Designing a nanobody against a thioredoxin-like fold protein

How does a binder grip a site made mostly of loops, where small nonpolar side chains and exposed backbone lie among charged residues? Covering nonpolar surface is favorable, but each polar group that loses its water needs a new partner. That is the problem posed by this target, a thioredoxin-like fold domain-containing protein from unclassified Candidatus Peregrinibacteria.

Target sequence: MTTFEVISADCPLCRTTLKTLRSAIEKRGCGCKVVEHRCQGDECCEPAKSHDVKAVPTVIRDGKTVHVGKLTQQEAEALLPSR

Starting nanobody (VHH): QVQLVESGGGLVQAGGSLRLSCAVSGRTVGNYPTGWFRQAPGKEREFVATIYAGSTGTLYADSVKGRFTISRDTAKNMVFLQMNSLKIEDTALYYCAVPKNGEFYFTIGEEFYAYWGQGTQVTVSS

A model of the two together, with the target as the first chain:
Amino acid sequence: MTTFEVISADCPLCRTTLKTLRSAIEKRGCGCKVVEHRCQGDECCEPAKSHDVKAVPTVIRDGKTVHVGKLTQQEAEALLPSR
Amino acid sequence: QVQLVESGGGLVQAGGSLRLSCAVSGRTVGNYPTGWFRQAPGKEREFVATIYAGSTGTLYADSVKGRFTISRDTAKNMVFLQMNSLKIEDTALYYCAVPKNGEFYFTIGEEFYAYWGQGTQVTVSS
């Protein structure tokens, strides 16, 4: 099972990235899990620190950073597993 | 074409204050994060502060937290760095920078910034 972690905040870029990733997962029909880690204020959440994340939004797949910055539909589809 | 021009640097005694300005042309400052970085002689350039895209959120390096304040004036298309309680260790060339595109809410990584000013020198004396 593929797990995506999205390091996000309360921002339009982050909401769009999450929506786009979830849409691509639904369209592909993969059993992929999406977990959002939302940073607040000037304190970054523990998952962002543990992954040495230096920008928001950031997408992590199975413990590895796979995309930094907002995510387009085409980019999201490319991140999904083949099967 | 995006251009950034820093100003407000100078010589100041330890414990003093300075306000740096970053004038941005070619882009609206409110839509992008803006970062301040600094480079002391013989050292690598280091992150100082950033103000988030589309909000008043800010993030500071530990070495300046509580002493420096980053702010934005969207009407003037400018970003500022208020530096208080200056220390000799704050002596450096200070740069402002912005990312290439509107893809980040914020970033502290130098590698994610594409447009840089020429820098303004801050020298803190004892």

All structures and binding outcomes here are computed predictions, with no experiment behind them. Residues are numbered sequentially along each chain, not by an antibody scheme. Each round alters the template, the best design so far, in its binding loops CDR2 or CDR3.

Round 1. In the binder's CDR3, Phe104 rests against the target's Ala55, Val68 and Gly69. What does the larger ring of F104W do?

Prediction: The variant is predicted to bind far worse, and the template stays. It cannot be placed reliably on the target, possibly because the space that holds a phenyl ring is too tight for an indole.

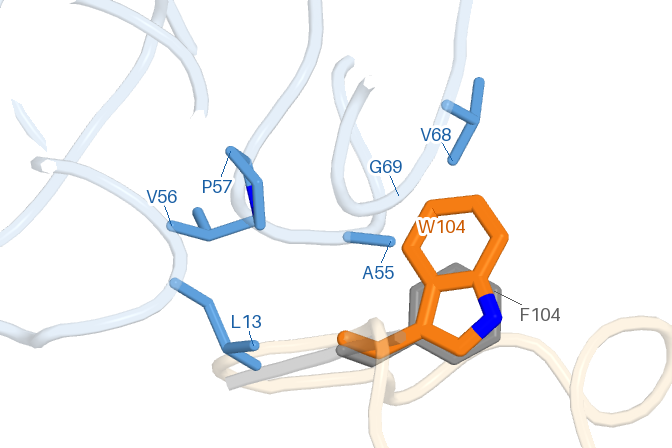
F104W is laid onto the template's pose, with the old side chain gray, the new one orange, and target residues including Ala55, Val68 and Gly69 blue. In every panel, a dashed line is a polar contact in that particular model; the text follows the consensus of the predictions, so the two can differ.

Round 2. Thr58 in CDR2 only grazes the target's Asp42. How does T58Y fare?

Prediction: It is expected to bind worse and is dropped. Tyrosine makes the same marginal contact, so the contacts do not explain the loss.

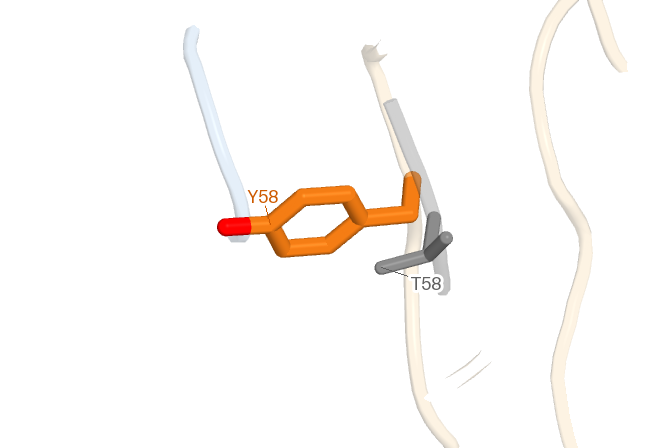
T58Y is shown with no target residue near enough to draw.

Round 3. In CDR3, Gly102 brushes target Leu13, Phe104 covers target Ala55, Val68 and Gly69, and Phe112 also meets Ala55 and Val68. What follows from G102L+F104W+F112V?

Prediction: Modelled binding is far worse, with no dependable pose, and the template stands. F104W was damaging alone and may be enough to account for this, so the other changes cannot be judged.

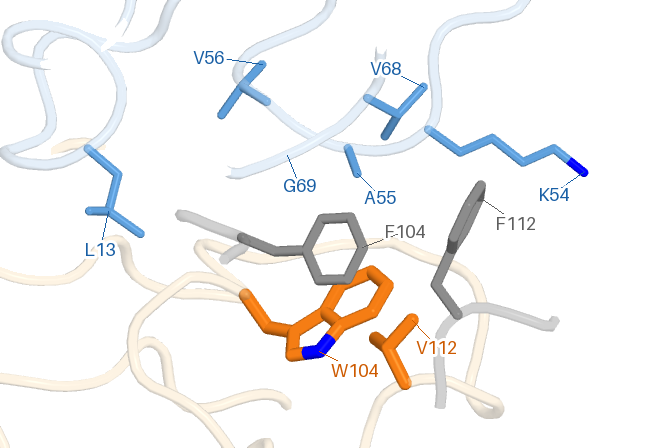
F104W and F112V appear with target residues including Ala55, Val68 and Gly69.

Round 4. Gly109 in CDR3 lies just within reach of target Lys54. What happens with G109K?

Prediction: This design is predicted to bind far worse and is set aside. No clear binding arrangement emerges. The loop may need glycine's small size or flexibility, and a positive charge beside the target's lysine could add repulsion.

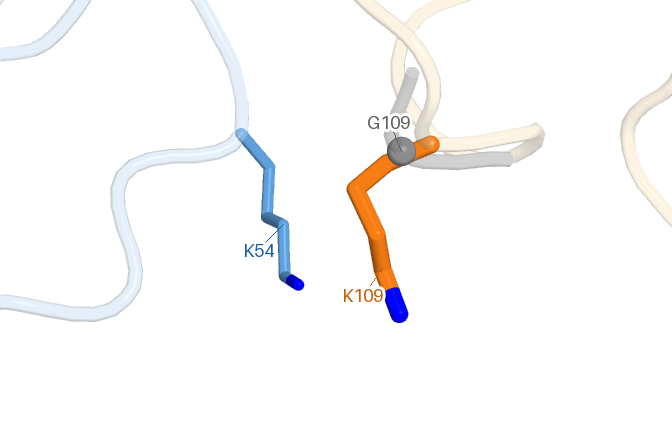
G109K is shown beside target Lys54.

Round 5. Binder Ile108 leans on target Lys54, and their backbones share a hydrogen bond. Binder Thr58 and Gly109 lightly touch target Asp42 and Lys54, respectively. What about T58H+I108Q+G109W?

Prediction: The trio is predicted to bind worse, its pose is uncertain, and none of it is kept. Disturbing the loop around target Lys54 is a plausible cause, though no single change can be blamed.

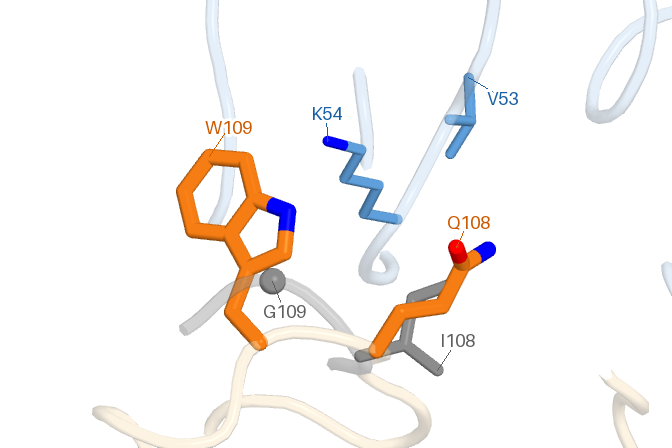
I108Q and G109W are drawn with target Val53 and Lys54.

Round 6. Binder Phe112 lays its ring on target Ala55 and Val68. How does F112L, still nonpolar but smaller, compare?

Prediction: Worse binding is predicted, so the template keeps phenylalanine. Leucine only skims target Lys54, Ala55 and Val68, suggesting that in this template it falls short of the surface the ring covers.

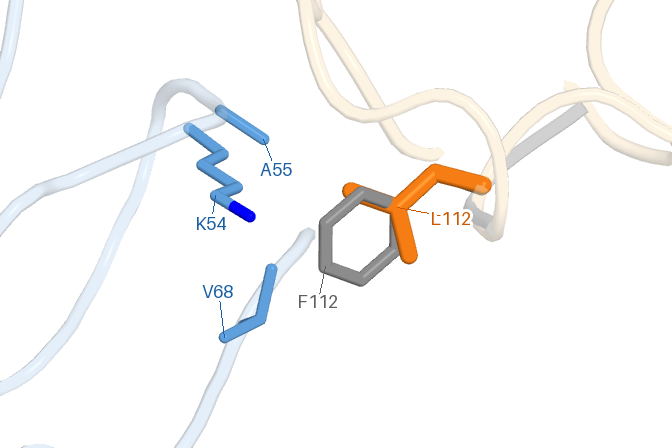
F112L is shown with target Lys54, Ala55 and Val68.

Round 7. Glu103 in CDR3 forms a backbone-to-backbone hydrogen bond with target Lys70. What is the effect of E103W?

Prediction: The variant is expected to bind far worse and is discarded. With no trustworthy pose, the reason is tentative: a bulky neutral ring may suit the surroundings of that lysine less well than an acid does.

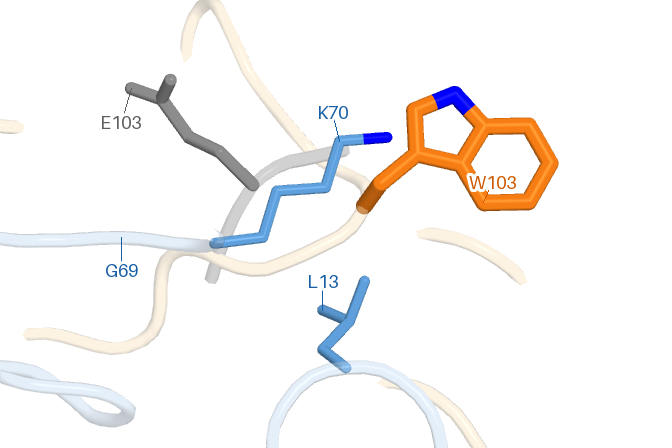
E103W is laid onto the template's pose near target Leu13, Gly69 and Lys70.

Round 8. In CDR3, Tyr105 contacts target Ala9, Cys11 and Val56, while Phe106 contacts target Cys44 and Val56. Both pair their backbones with that of Val56. Binder Phe112 covers target Ala55 and Val68. Where does Y105I+F106E+F112I lead?

Prediction: Computed binding is far worse, no convincing complex forms, and the template is unchanged. Removing these rings while putting a charge on a nonpolar patch probably costs much of the packing, but the individual effects cannot be separated.

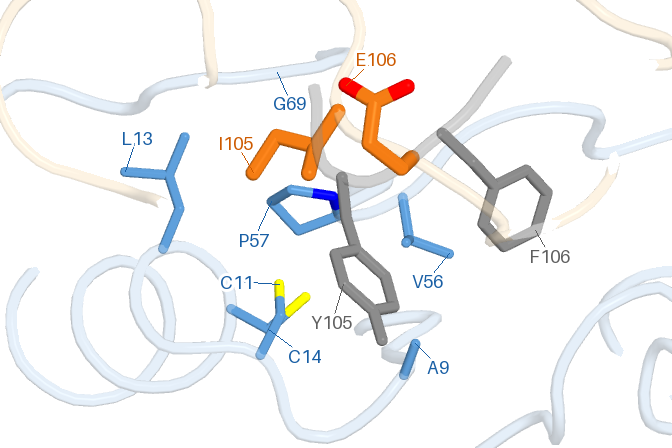
Y105I and F106E appear with target residues including Ala9, Cys11 and Val56.

Round 9. Binder Phe106 sits against target Cys44 and Val56, with a backbone hydrogen bond to the latter. What does F106W bring?

Prediction: This design is predicted to bind better and becomes the template. Trp106 keeps the hydrogen bond and lies across target Lys54, Ala55 and Val56. The broader ring probably helps by covering more of the target loop with which CDR3 pairs.

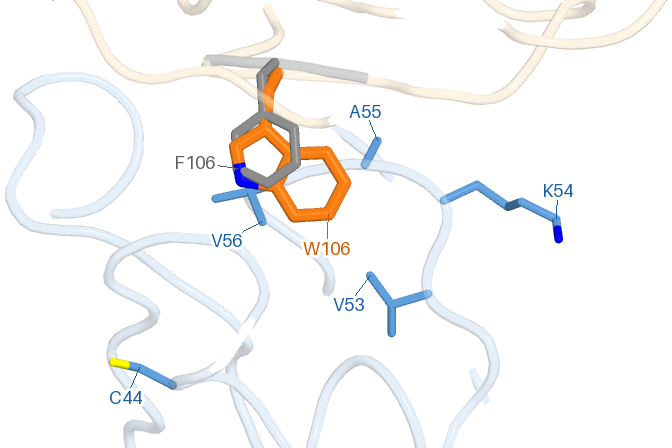
F106W is shown with target Cys44, Val53, Lys54, Ala55 and Val56.

Round 10. Thr107 in CDR3 hydrogen-bonds to the backbone of target Lys54 and touches target Ala55. What if T107V swaps its hydroxyl for a methyl group?

Prediction: It is predicted to bind about as well, and the template stays. Val107 keeps the Ala55 contact but loses the hydrogen bond, and binder Trp106 loses its packing against target Lys54. Meanwhile, binder Gly109 gains a backbone hydrogen bond with Lys54, and binder Glu103 settles against target Gly69. The gains and losses seem to cancel.

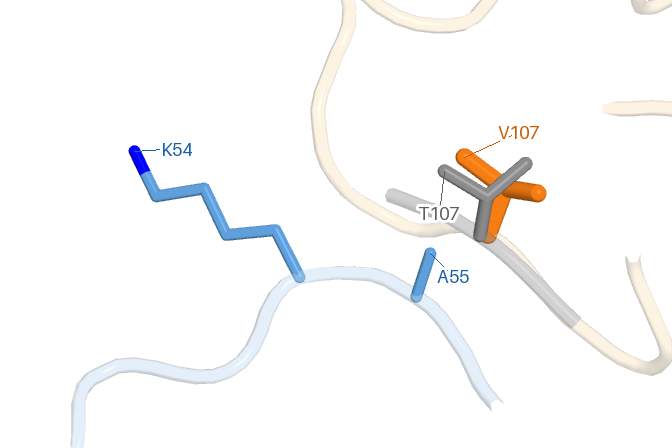
T107V is drawn beside target Lys54 and Ala55.

Round 11. Binder Glu103 holds target Lys70 through their backbones. Does it matter if E103D shortens the side chain by one carbon?

Prediction: Better binding is predicted, and E103D joins F106W in the template. Asp103 retains the hydrogen bond and now nestles against target Gly69 and Lys70. The shorter acid seems to fit more closely while keeping a negative charge near the lysine.

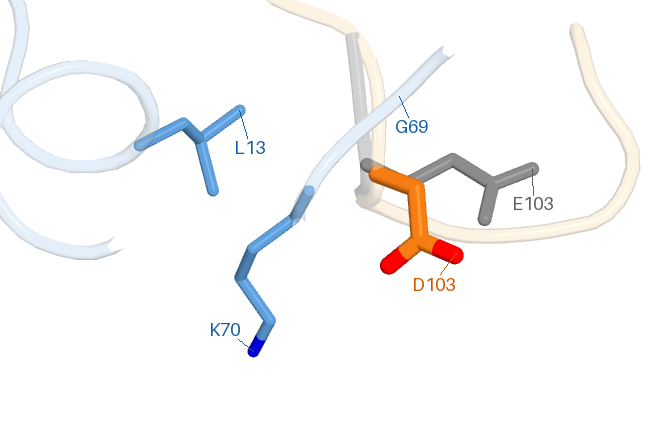
E103D appears with target Leu13, Gly69 and Lys70.

Round 12. The binder's Gly54, in CDR2, has no lasting contact with the target. What comes of G54F?

Prediction: Modelled binding is about the same, so the change is not adopted here. Phe54 reaches Leu13 on a target helix, but this nonpolar contact apparently adds too little by itself.

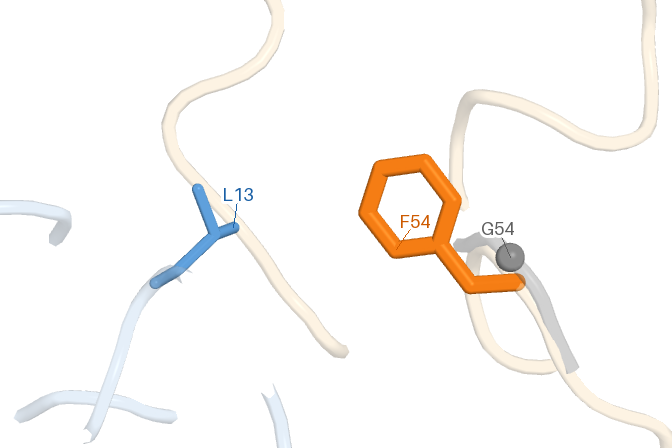
G54F is shown with target Leu13.

Round 13. The binder's Thr56, also in CDR2, makes no consistent target contact either. How does T56G turn out?

Prediction: The variant is predicted to bind worse, and threonine stays. Glycine makes no steady contact, so the interface offers no explanation. Added loop flexibility is one possibility.

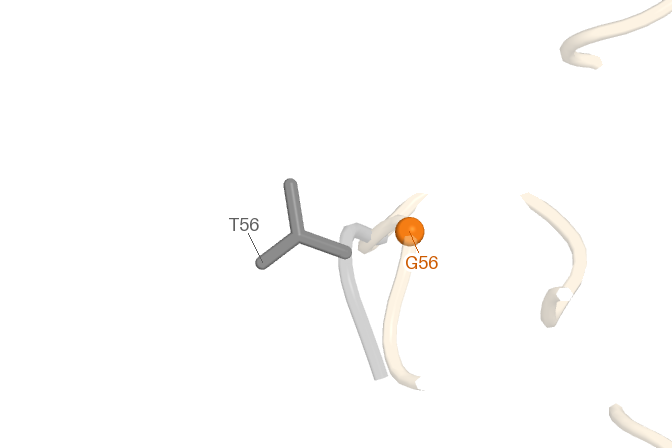
T56G is shown with no target residue close enough to include.

Round 14. Binder Asp103 meets target Gly69 and Lys70, and binder Ile108 meets target Lys54, each with a backbone hydrogen bond to its lysine. Binder Gly109 grazes Lys54. What results from D103M+I108Q+G109S?

Prediction: Far worse binding is expected, with no reliable pose, and the template holds. The loss of the acid, of isoleucine's packing or of glycine's freedom could each contribute.

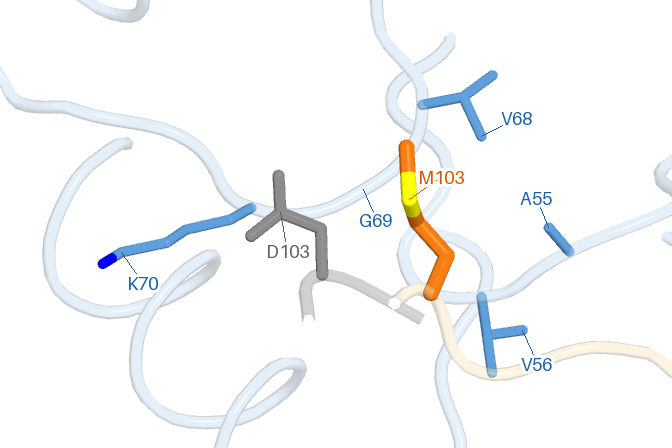
D103M is drawn with target residues including Val68, Gly69 and Lys70.

Round 15. In the template, Gly54 has no steady partner, Thr107 bonds to the backbone of target Lys54 and touches Ala55, and Phe112 rests on target Val68. What does G54F+T107V+F112L do?

Prediction: The combination is predicted to bind better and becomes the template. Phe54 contacts target Leu13, Val107 contacts target Ala55, and Leu112 fits against target Lys54 and Val68. Threonine's hydrogen bond goes, while binder Gly109 gains a backbone bond with Lys54, as in round 10.

Singly, on their respective templates, G54F and T107V were neutral and F112L was unfavorable. Perhaps valine shifts the loop enough for leucine to seat properly, but no variant isolates the source of the gain.

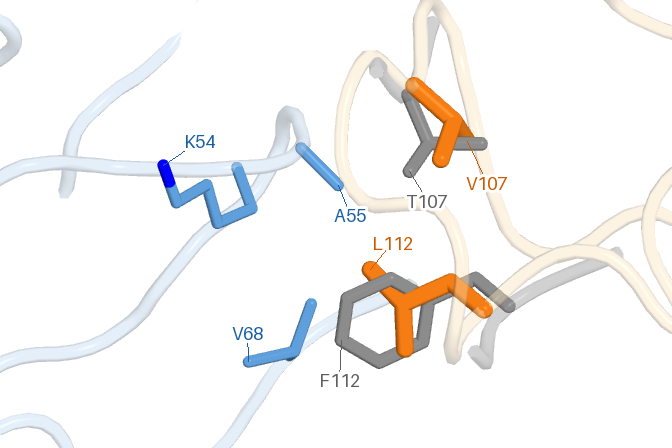
F112L and T107V appear with target Lys54, Ala55 and Val68.

Round 16. Tyr52 in CDR2 hydrogen-bonds to the backbone of target Gly41, next to the acidic Asp42 and Glu43. How does Y52R fare there?

Prediction: It is predicted to bind far worse, so tyrosine remains. Arg52 loses the hydrogen bond and makes only glancing contact with the two acids. Nearby opposite charges seem a poor substitute for a well-placed bond.

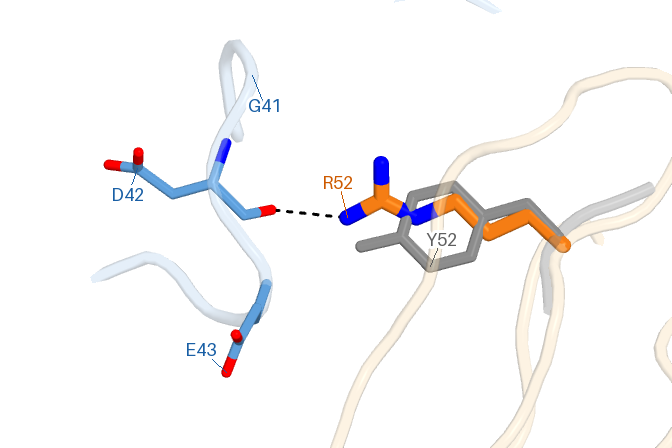
Y52R is shown with target Gly41, Asp42 and Glu43.

The best design overall comes from round 15 and carries G54F+E103D+F106W+T107V+F112L. It is predicted to bind far better than the starting nanobody, and its interface is modelled with confidence.

Final sequence: QVQLVESGGGLVQAGGSLRLSCAVSGRTVGNYPTGWFRQAPGKEREFVATIYAFSTGTLYADSVKGRFTISRDTAKNMVFLQMNSLKIEDTALYYCAVPKNGDFYWVIGEELYAYWGQGTQVTVSS

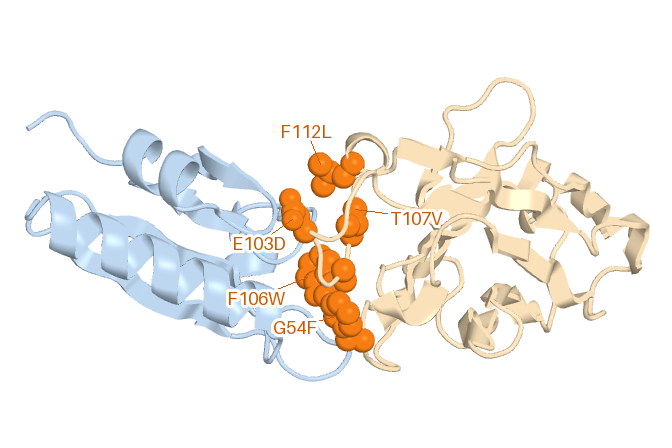
The final complex has the target in pale blue and the binder in pale orange, with side chains that differ from the start as orange spheres.

What does this target want from a binder? The predictions favor a CDR3 that satisfies the target's exposed backbone: binder position 103 pairs with target Lys70, 105 and 106 with target Val56, and 108 and 109 with target Lys54. Along that stretch, they favor a short acid at 103, phenylalanine at 104 and the broader tryptophan at 106. Tyr105 and Ile108 supply further packing, although neither was changed alone.

In CDR2, the favored design keeps Tyr52 bonded to target Gly41 and Leu59 against target Asp42 and Cys44, along with the threonines at 56 and 58. The binder's nonpolar Phe54, Val107 and Leu112 are favored as a set, so changes that bring no predicted gain alone can be worth trying together.

The predictions argue against tryptophan at binder position 103 or 104, arginine at 52, and stripping several CDR3 rings at once. They also favor leaving glycine at 109, since every variant that replaces it, alone or with other changes, is predicted to bind worse.